Engineer: The target is a MaoC-like domain-containing protein from Actinomycetes. The site centres on a loop near its N-terminus, and the binder is a nanobody, numbered sequentially rather than by an antibody scheme.

Target: MTRTPVTLLPGAQLESRRIGPITQTDIVRFAGAGGDFNPLHHDPDYAIRAGLPGVISMGQMQAGMLAAWVSDLVHIEHLISYSVRFASPLRIGETIDLAGQVDSIDAATAIATLSLHAKSGERVVITGVAQVRITVSH

Starting design: QLQLVESGGGLVQAGGSLRLSCTASGSTDAMGWFRQGPGKEREFVASISGNGDSTYYADSVKGRFTISRDNAKNTLYLQMNSLKSEDTAVYYCAALLGLRPGDSTFHWGKGTRVTVSS

Modelled complex:
Amino acid sequence: MTRTPVTLLPGAQLESRRIGPITQTDIVRFAGAGGDFNPLHHDPDYAIRAGLPGVISMGQMQAGMLAAWVSDLVHIEHLISYSVRFASPLRIGETIDLAGQVDSIDAATAIATLSLHAKSGERVVITGVAQVRITVSH
Amino acid sequence: QLQLVESGGGLVQAGGSLRLSCTASGSTDAMGWFRQGPGKEREFVASISGNGDSTYYADSVKGRFTISRDNAKNTLYLQMNSLKSEDTAVYYCAALLGLRPGDSTFHWGKGTRVTVSS
């Protein structure tokens, strides 16, 4: 049975989630599952030559974390669109906090727009925008 | 269960003003106003964040309506100025206690009628 869409108001805060610390095993598992063999994800010497302090996660890993979190809050069957912008690499040993808010609703179409982000401390790793179907009546 | 009680509706001439109030029986997060005109779907009017710092308005009411809240009194307000006949509707108070997995509690009041005569 399809779950009822949630009801939202602009200005509501989404319940945050903390994820991490990120491990090398996490990165390798995701890279293998996705077929991403970029040496930035598993070769420390390559990453250092590219100007990074060490190996980094792939952007699709953080995008998936953010999508899974928002889907738990609003129900994945009602997630109409989801887009992200990568702001900085996520590195081994980092912990990220996922957060977001409701920016607007369109009651005529029953769609809300959410702004989302993941931060390591104060550093933004990824931002996102989601459009979700909502319930606008009782 | 959270209770929301609206007041302040009535009959007013076009160009006039009304102030709606909504008292909540307990603490809330975001609160807002919706309205439903005759033969129309319920529509969003305005909302305000839990701490009162951010306000949001439908385009049709921007510049004419002002939402505010007094958290010490658990009361939400809607100041409606320059009223038009298309503002005629039942106005519903709405409150959200929080959004978290498996626990999204949204509450409606019973509504207060606003009639704008030409």
């Amino acid at each position: 049975m399809t779950r009822t869409p949630v009801t939202l108001l602009p200005g509501a805060q989404l319940e945050s989630r903390r994820i991490g610390p990120i491990t090398q095993t996490d990165i390798v598992r995701f890279a293998g599952a996705g077929g991403d063999f970029n040496p930035l994800h598993h070769d420390p010497d390559y990453a250092i030559r590219a100007g990074l302090p060490g190996v980094i996660s792939m952007g699709q890993m953080q995008a998936g974390m953010l999508a899974a979190w928002v889907s738990d809050l609003v129900h994945i069957e009602h997630l109409i669109s989801y887009s992200v912008r990568f702001a900085s690499p996520l590195r081994i040993g980092e912990t990220i906090d996922l957060a977001g808010q409701v920016d607007s609703i369109d009651a005529a179409t029953a769609i809300a727009t959410l702004s989302l982000h993941a931060k390591s401390g104060e550093r933004v790793v990824i931002t996102g925008v989601a459009q979700v179907r909502i319930t606008v009546s009782h | 269960q959270l209770q929301l009680v609206e007041s302040g509706g009535g009959l007013v001439q076009a160009g006039g003003s009304l102030r709606l109030s909504c008292t909540a029986s307990g603490s809330t997060d975001a609160m807002g106003w919706f309205r439903q005109g005759p033969g129309k779907e319920r529509e969003f009017v305005a909302s305000i964040s839990g701490n009162g710092d951010s306000t949001y308005y439908a385009d049709s009411v921007k510049g004419r309506f002002t939402i505010s809240r007094d958290n010490a009194k658990n009361t939400l307000y809607l100041q409606m100025n320059s009223l038009k006949s298309e503002d005629t509707a039942v106005y519903y108070c709405a409150a959200l206690l929080g959004l978290r997995p498996g626990d999204s509690t949204f509450h409606w009041g019973k509504g207060t009628r606003v009639t704008v005569s030409s």

Analyst: Every structure and outcome here is a computed prediction, untested by experiment. Each mutant is made from the running best and compared with it.

Engineer: What would you expect Y56Q, beside the binder's CDR2, to do to binding strength?

Analyst: Probably weaken it greatly, so it is dropped. The tyrosine lies against target P10 and G11, whereas the mutant has no reliable pose. A flat ring may cover proline and glycine better than a flexible amide can.

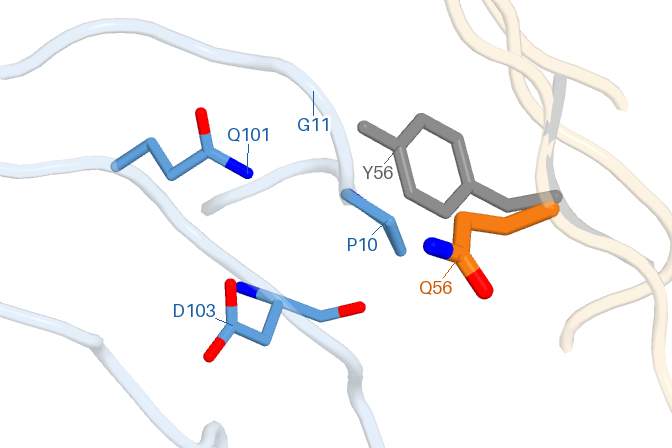
Y56Q overlaid on the earlier pose near target P10 and G11, with the old side chain gray, the new one orange and target residues blue. The close-ups each come from a single predicted structure, whose polar contacts are dashed; some don't hold up in repeat predictions, and the text doesn't count them.

Engineer: Quick check on Y56I: gain, loss, or wash?

Analyst: A large predicted loss, again without a dependable pose. Hydrophobicity alone seems insufficient against target P10 and G11, since branched isoleucine lacks the ring's reach and flat face.

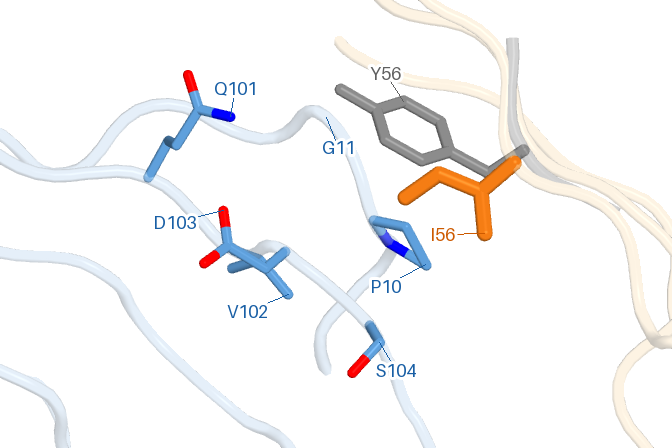
Y56I overlaid on the earlier pose near target P10 and G11.

Engineer: Does S47G, just before CDR2, compromise recognition of the target?

Analyst: Yes, severely in the prediction. Serine touches target L9 and hydrogen-bonds to the backbone of P10. Glycine removes the hydroxyl, which may be why the binder can no longer be placed with confidence.

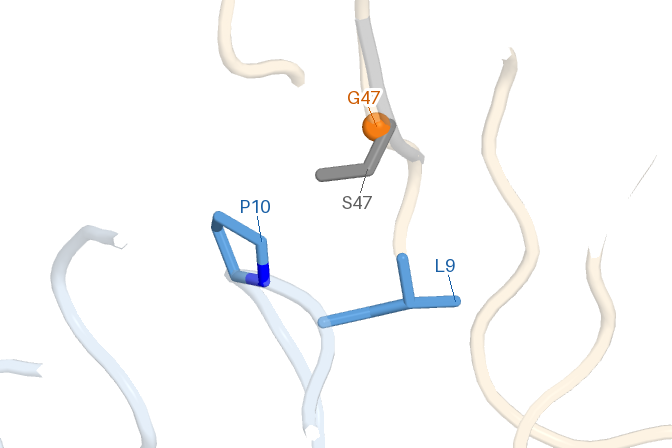
S47G overlaid on the earlier pose near target L9 and P10.

Engineer: What should P101H, in CDR3, do to binding, if anything?

Analyst: It is expected to weaken it. Proline rests on target L73, while histidine leaves the pose uncertain. It may fit poorly beside that helix, though the contacts don't settle the cause.

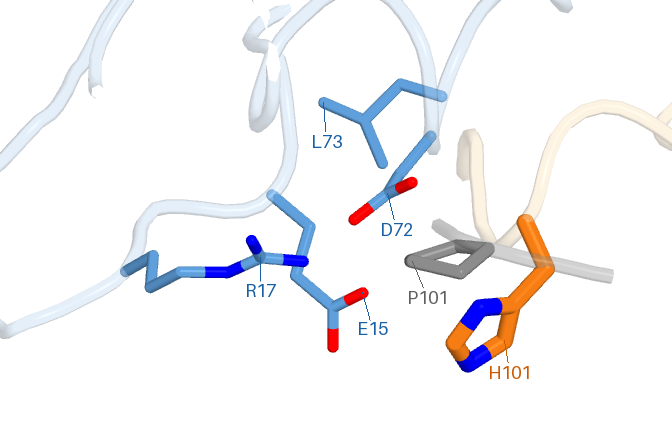
P101H near target D72 and L73.

Engineer: And D29K in CDR1: gain, loss, or wash?

Analyst: A heavy computed loss, so the starting design remains the running best. Aspartate only grazes target A12 and Q13, yet lysine yields no trustworthy pose. Such light contact explains little, although the longer, positive side chain may be unwelcome.

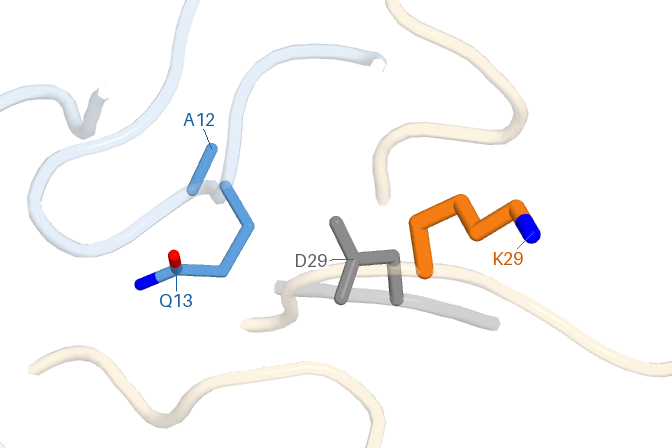
D29K near target A12 and Q13.

Engineer: Does L96Q, in CDR3, compromise recognition?

Analyst: No, predicted recognition improves greatly, making this the running best. Leucine merely brushes target T7, L9 and A12. Glutamine hydrogen-bonds to the backbone of T7 and L9 and sits against L8 and A12, while binder F34 gains contact with target V136. The amide probably satisfies exposed backbone groups that leucine cannot.

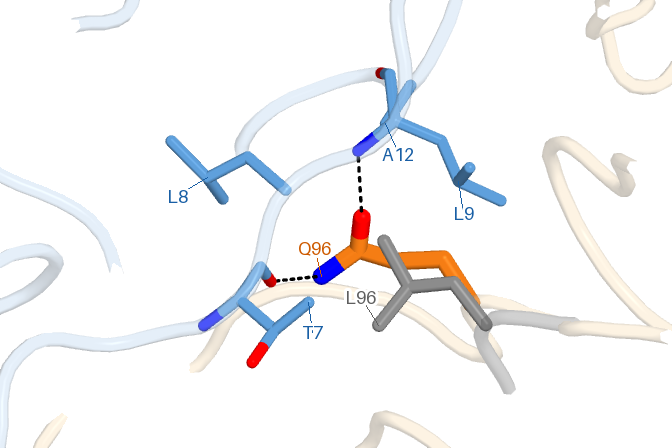
L96Q near target T7, L8, L9 and A12.

Engineer: What would you expect from P101R?

Analyst: Probably no real change in predicted binding, so proline stays. It leans on target D72 and L73, whereas arginine only skims those and E15. Binder R42 also loses a hydrogen bond to target H138. Apparently these contacts are dispensable here.

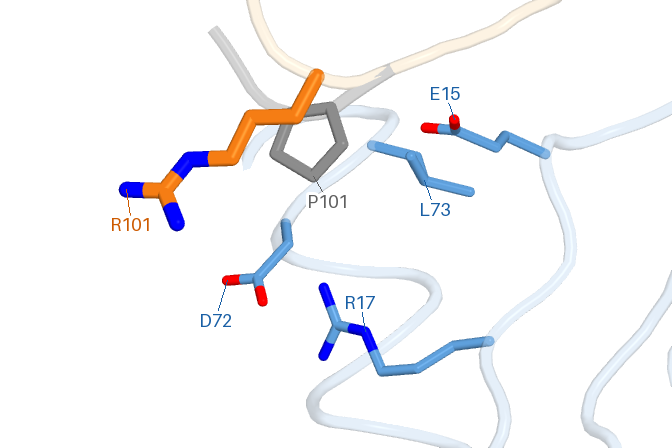
P101R near target E15, D72 and L73.

Engineer: Is G98V, also in CDR3, a gain, a loss, or a wash?

Analyst: A predicted gain, and it is carried forward. Glycine has no lasting contact, but valine settles against target L14 and E15. Binder L99 adds a backbone hydrogen bond with target Q13, and binder R100 a salt bridge with target E15. Valine favors an extended backbone, so it may help align the chains.

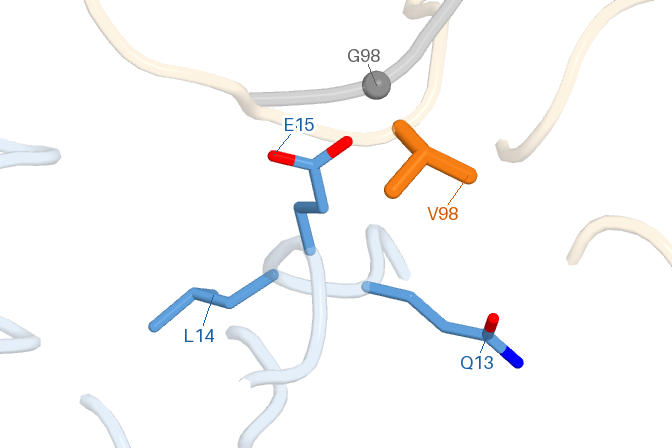
G98V near target Q13, L14 and E15.

Engineer: Does D29R/Y56M compromise recognition?

Analyst: Yes, modelled recognition suffers badly. In the running best, binder D29 hydrogen-bonds to the backbone of target Q13, and binder Y56 covers target P10 and G11. The mutant finds no convincing pose. Either substitution could be responsible, as both positions are sensitive on their own.

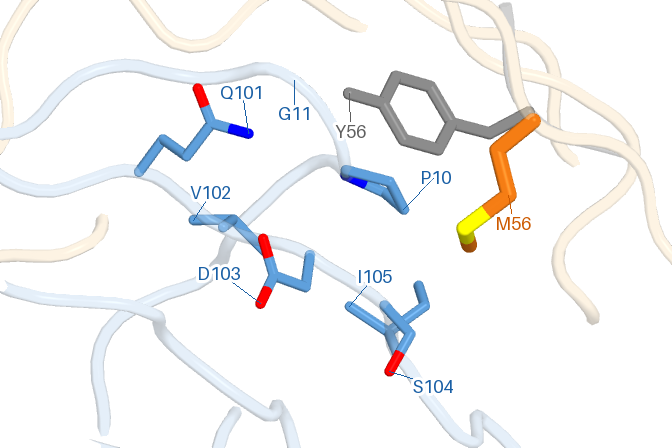
Y56M overlaid on the earlier pose near target P10 and G11.

Engineer: What would Y56I do to binding in the current running best?

Analyst: It is expected to weaken it sharply here too. Isoleucine keeps target P10 but loses G11. Binder F34 and W108 lose target V136 and binder R100 loses its salt bridge, although binder S104 gains target V6. The ring may help seat the whole interface.

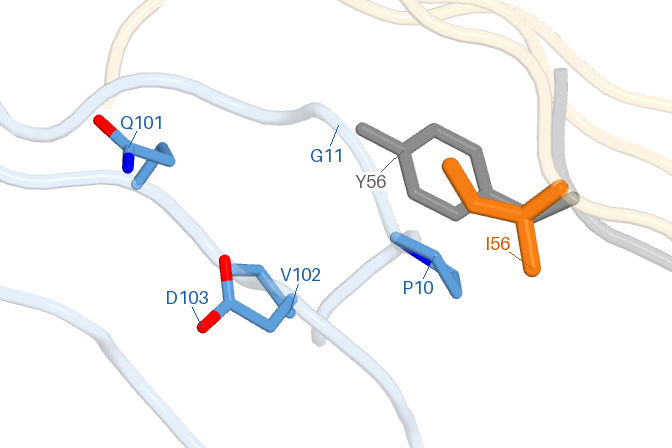
Y56I near target P10, G11 and Q101.

Engineer: Quick check on S47I: gain, loss, or wash?

Analyst: A large predicted loss. Isoleucine cannot supply serine's side-chain hydrogen bond to the backbone of target P10, and no reliable pose emerges. With glycine also failing, the small hydroxyl looks important.

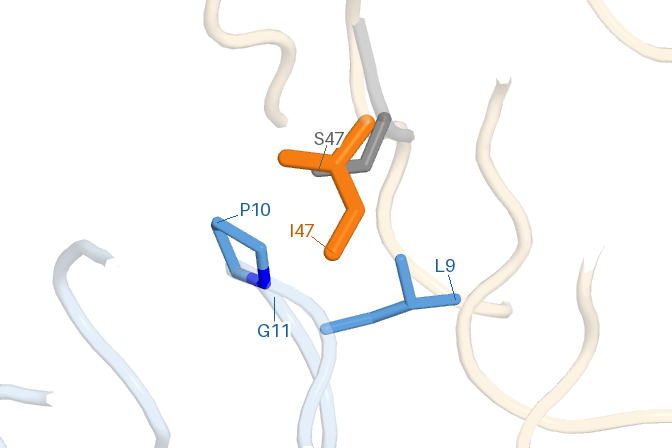
S47I overlaid on the earlier pose near target L9, P10 and G11.

Engineer: Does G32I/A94M, at the bases of CDR1 and CDR3, compromise recognition?

Analyst: Yes, it is predicted to be far poorer. Binder G32 grazes target L9 and binder A94 rests against it, but the mutant's placement is uncertain. Added bulk may fill the space that leucine needs, though neither substitution can be blamed alone.

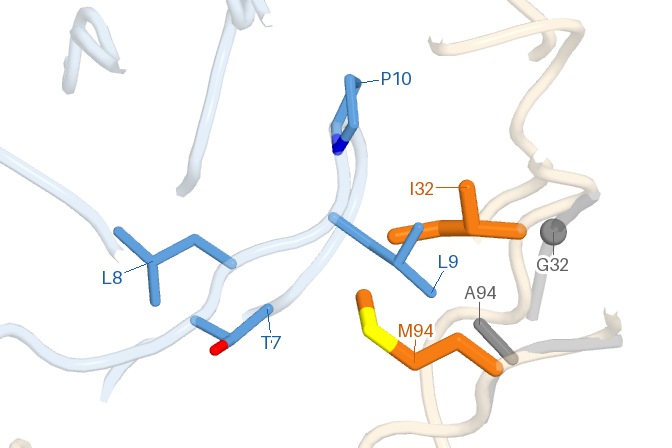
G32I/A94M overlaid on the earlier pose around target L9.

Engineer: What do you expect Q96F to do to binding?

Analyst: Probably weaken it greatly in the model. Glutamine's hydrogen bonds to the backbone of target T7 and L9 are unavailable to a phenyl ring, and the pose becomes doubtful. Both leucine and phenylalanine trail glutamine, suggesting that polar bonding matters more here than hydrophobic bulk.

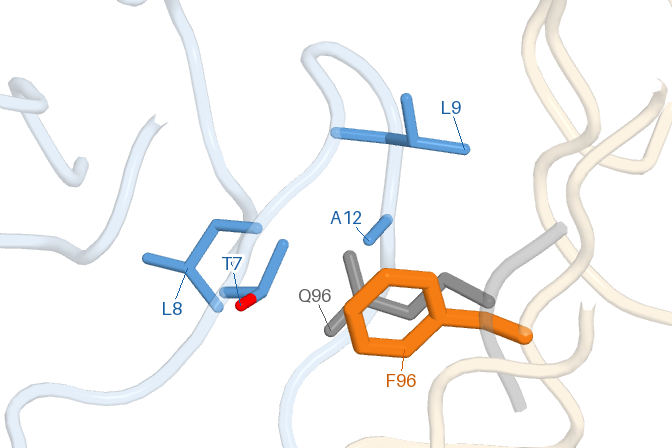
Q96F near target T7, L8, L9 and A12.

Engineer: How about L99V/P101R: gain, loss, or wash?

Analyst: A computed gain, and the pair joins the running best. Valine gives up leucine's contact with target L73 but keeps L8, L14 and the backbone hydrogen bonds with Q13 and E15. Arginine retains target D72 but not L73, and binder R100 loses its salt bridge. These contacts don't explain the improvement. Valine may suit the extended backbone, but it never appears alone, and the neutral P101R result comes from a different background.

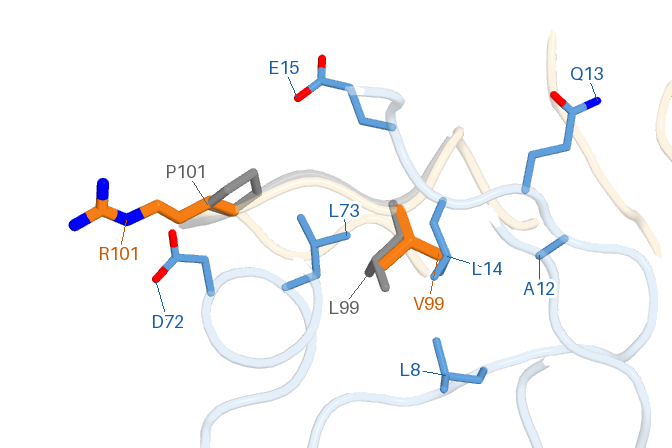
L99V/P101R near target L8, L14, E15, D72 and L73.

Engineer: Does F106D, late in CDR3, compromise recognition?

Analyst: Yes, predicted recognition falls steeply. Phenylalanine spans target T7, L8 and L9, while aspartate touches and hydrogen-bonds to T7 alone. Binder F34 loses target V136, though binder R100 regains its salt bridge. The polar gains seem a poor trade for covering the leucines.

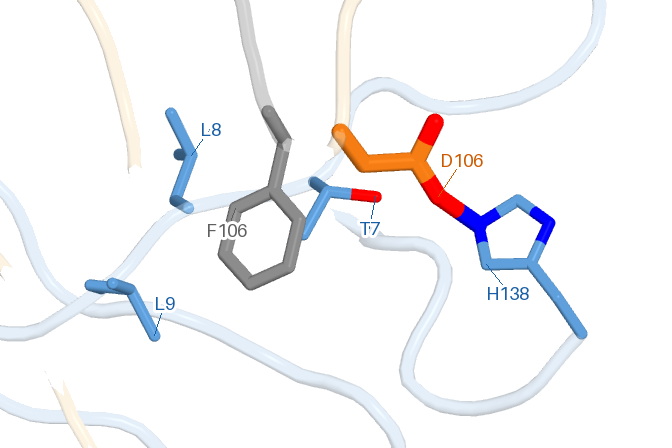
F106D near target T7, L8 and L9.

Engineer: What should M31D, at the end of CDR1, do to binding?

Analyst: The expectation is much weaker binding. Both residues scarcely reach target L9, but binder A30 loses target G11 and binder F34 loses target V136. This methionine usually points into a nanobody's core, so a charge could disturb the binding surface from beneath.

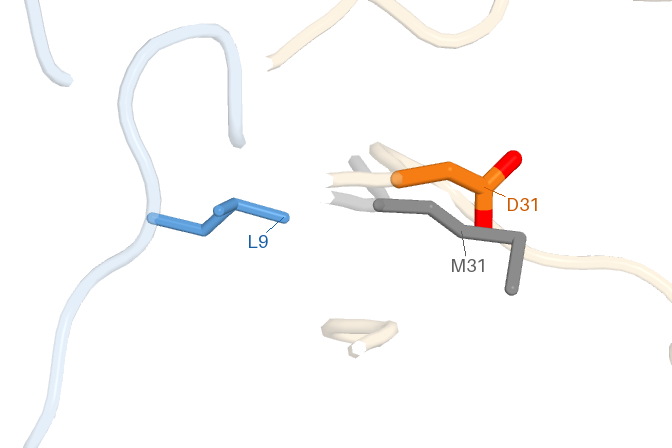
M31D near target L9.

Engineer: And A94Y/F106N: gain, loss, or wash?

Analyst: A large modelled loss. Tyrosine presses on target T7 and L9, where alanine now only brushes L9, but asparagine loses phenylalanine's hold on target T7, L8 and L9. Again binder F34 loses target V136 as the binder's R100 salt bridge returns. The resemblance to F106D implicates the missing ring, but tyrosine's bulk may contribute.

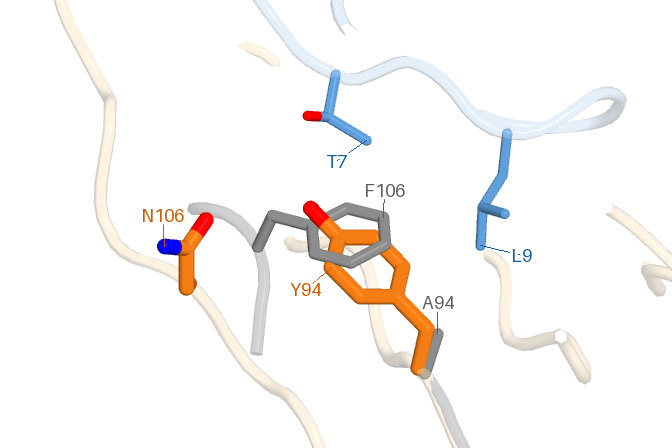
A94Y/F106N near target T7 and L9, with the earlier binder overlaid on the new pose.

Engineer: Which design is best overall?

Analyst: The one carrying L96Q/G98V/L99V/P101R, which is predicted to be far better than the start and has a confidently modelled interface.

Its sequence: QLQLVESGGGLVQAGGSLRLSCTASGSTDAMGWFRQGPGKEREFVASISGNGDSTYYADSVKGRFTISRDNAKNTLYLQMNSLKSEDTAVYYCAAQLVVRRGDSTFHWGKGTRVTVSS

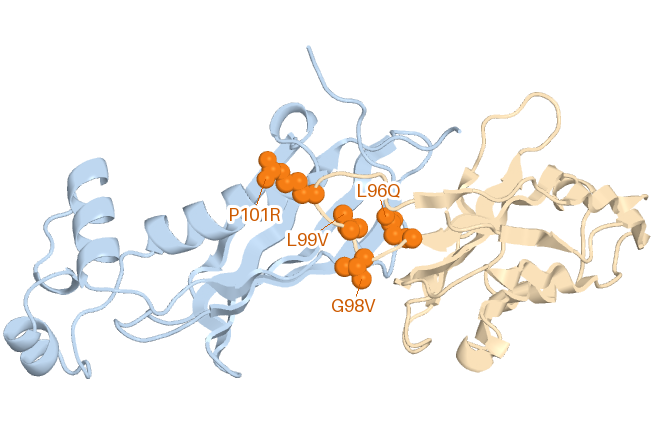
The final complex, with the target pale blue, the binder pale orange and the side chains changed by L96Q/G98V/L99V/P101R as orange spheres.

Engineer: What does this target want from a binder?

Analyst: The predictions favor hydrogen bonds to the backbone of the target loop from T7 to E15, combined with cover for its nonpolar residues. On the binder, the Q96 amide, the S47 hydroxyl, D29 and the V99 backbone supply the bonds. Aromatic Y56 covers target P10 and G11, and aromatic F106 covers target T7 to L9, with binder F34 and F44 also reaching target I105. Valines at binder positions 98 and 99 suit the stretch around target L14 and E15, while position 101 accepts proline or arginine.

They disfavor removing the rings at binder positions 56 and 106, nonpolar replacements at 47 or 96, positive charge at 29, aspartate at 31, histidine at 101, and possibly bulk at 32 and 94. A salt bridge to target E15 appears optional, and no substitute for the packing around target L9.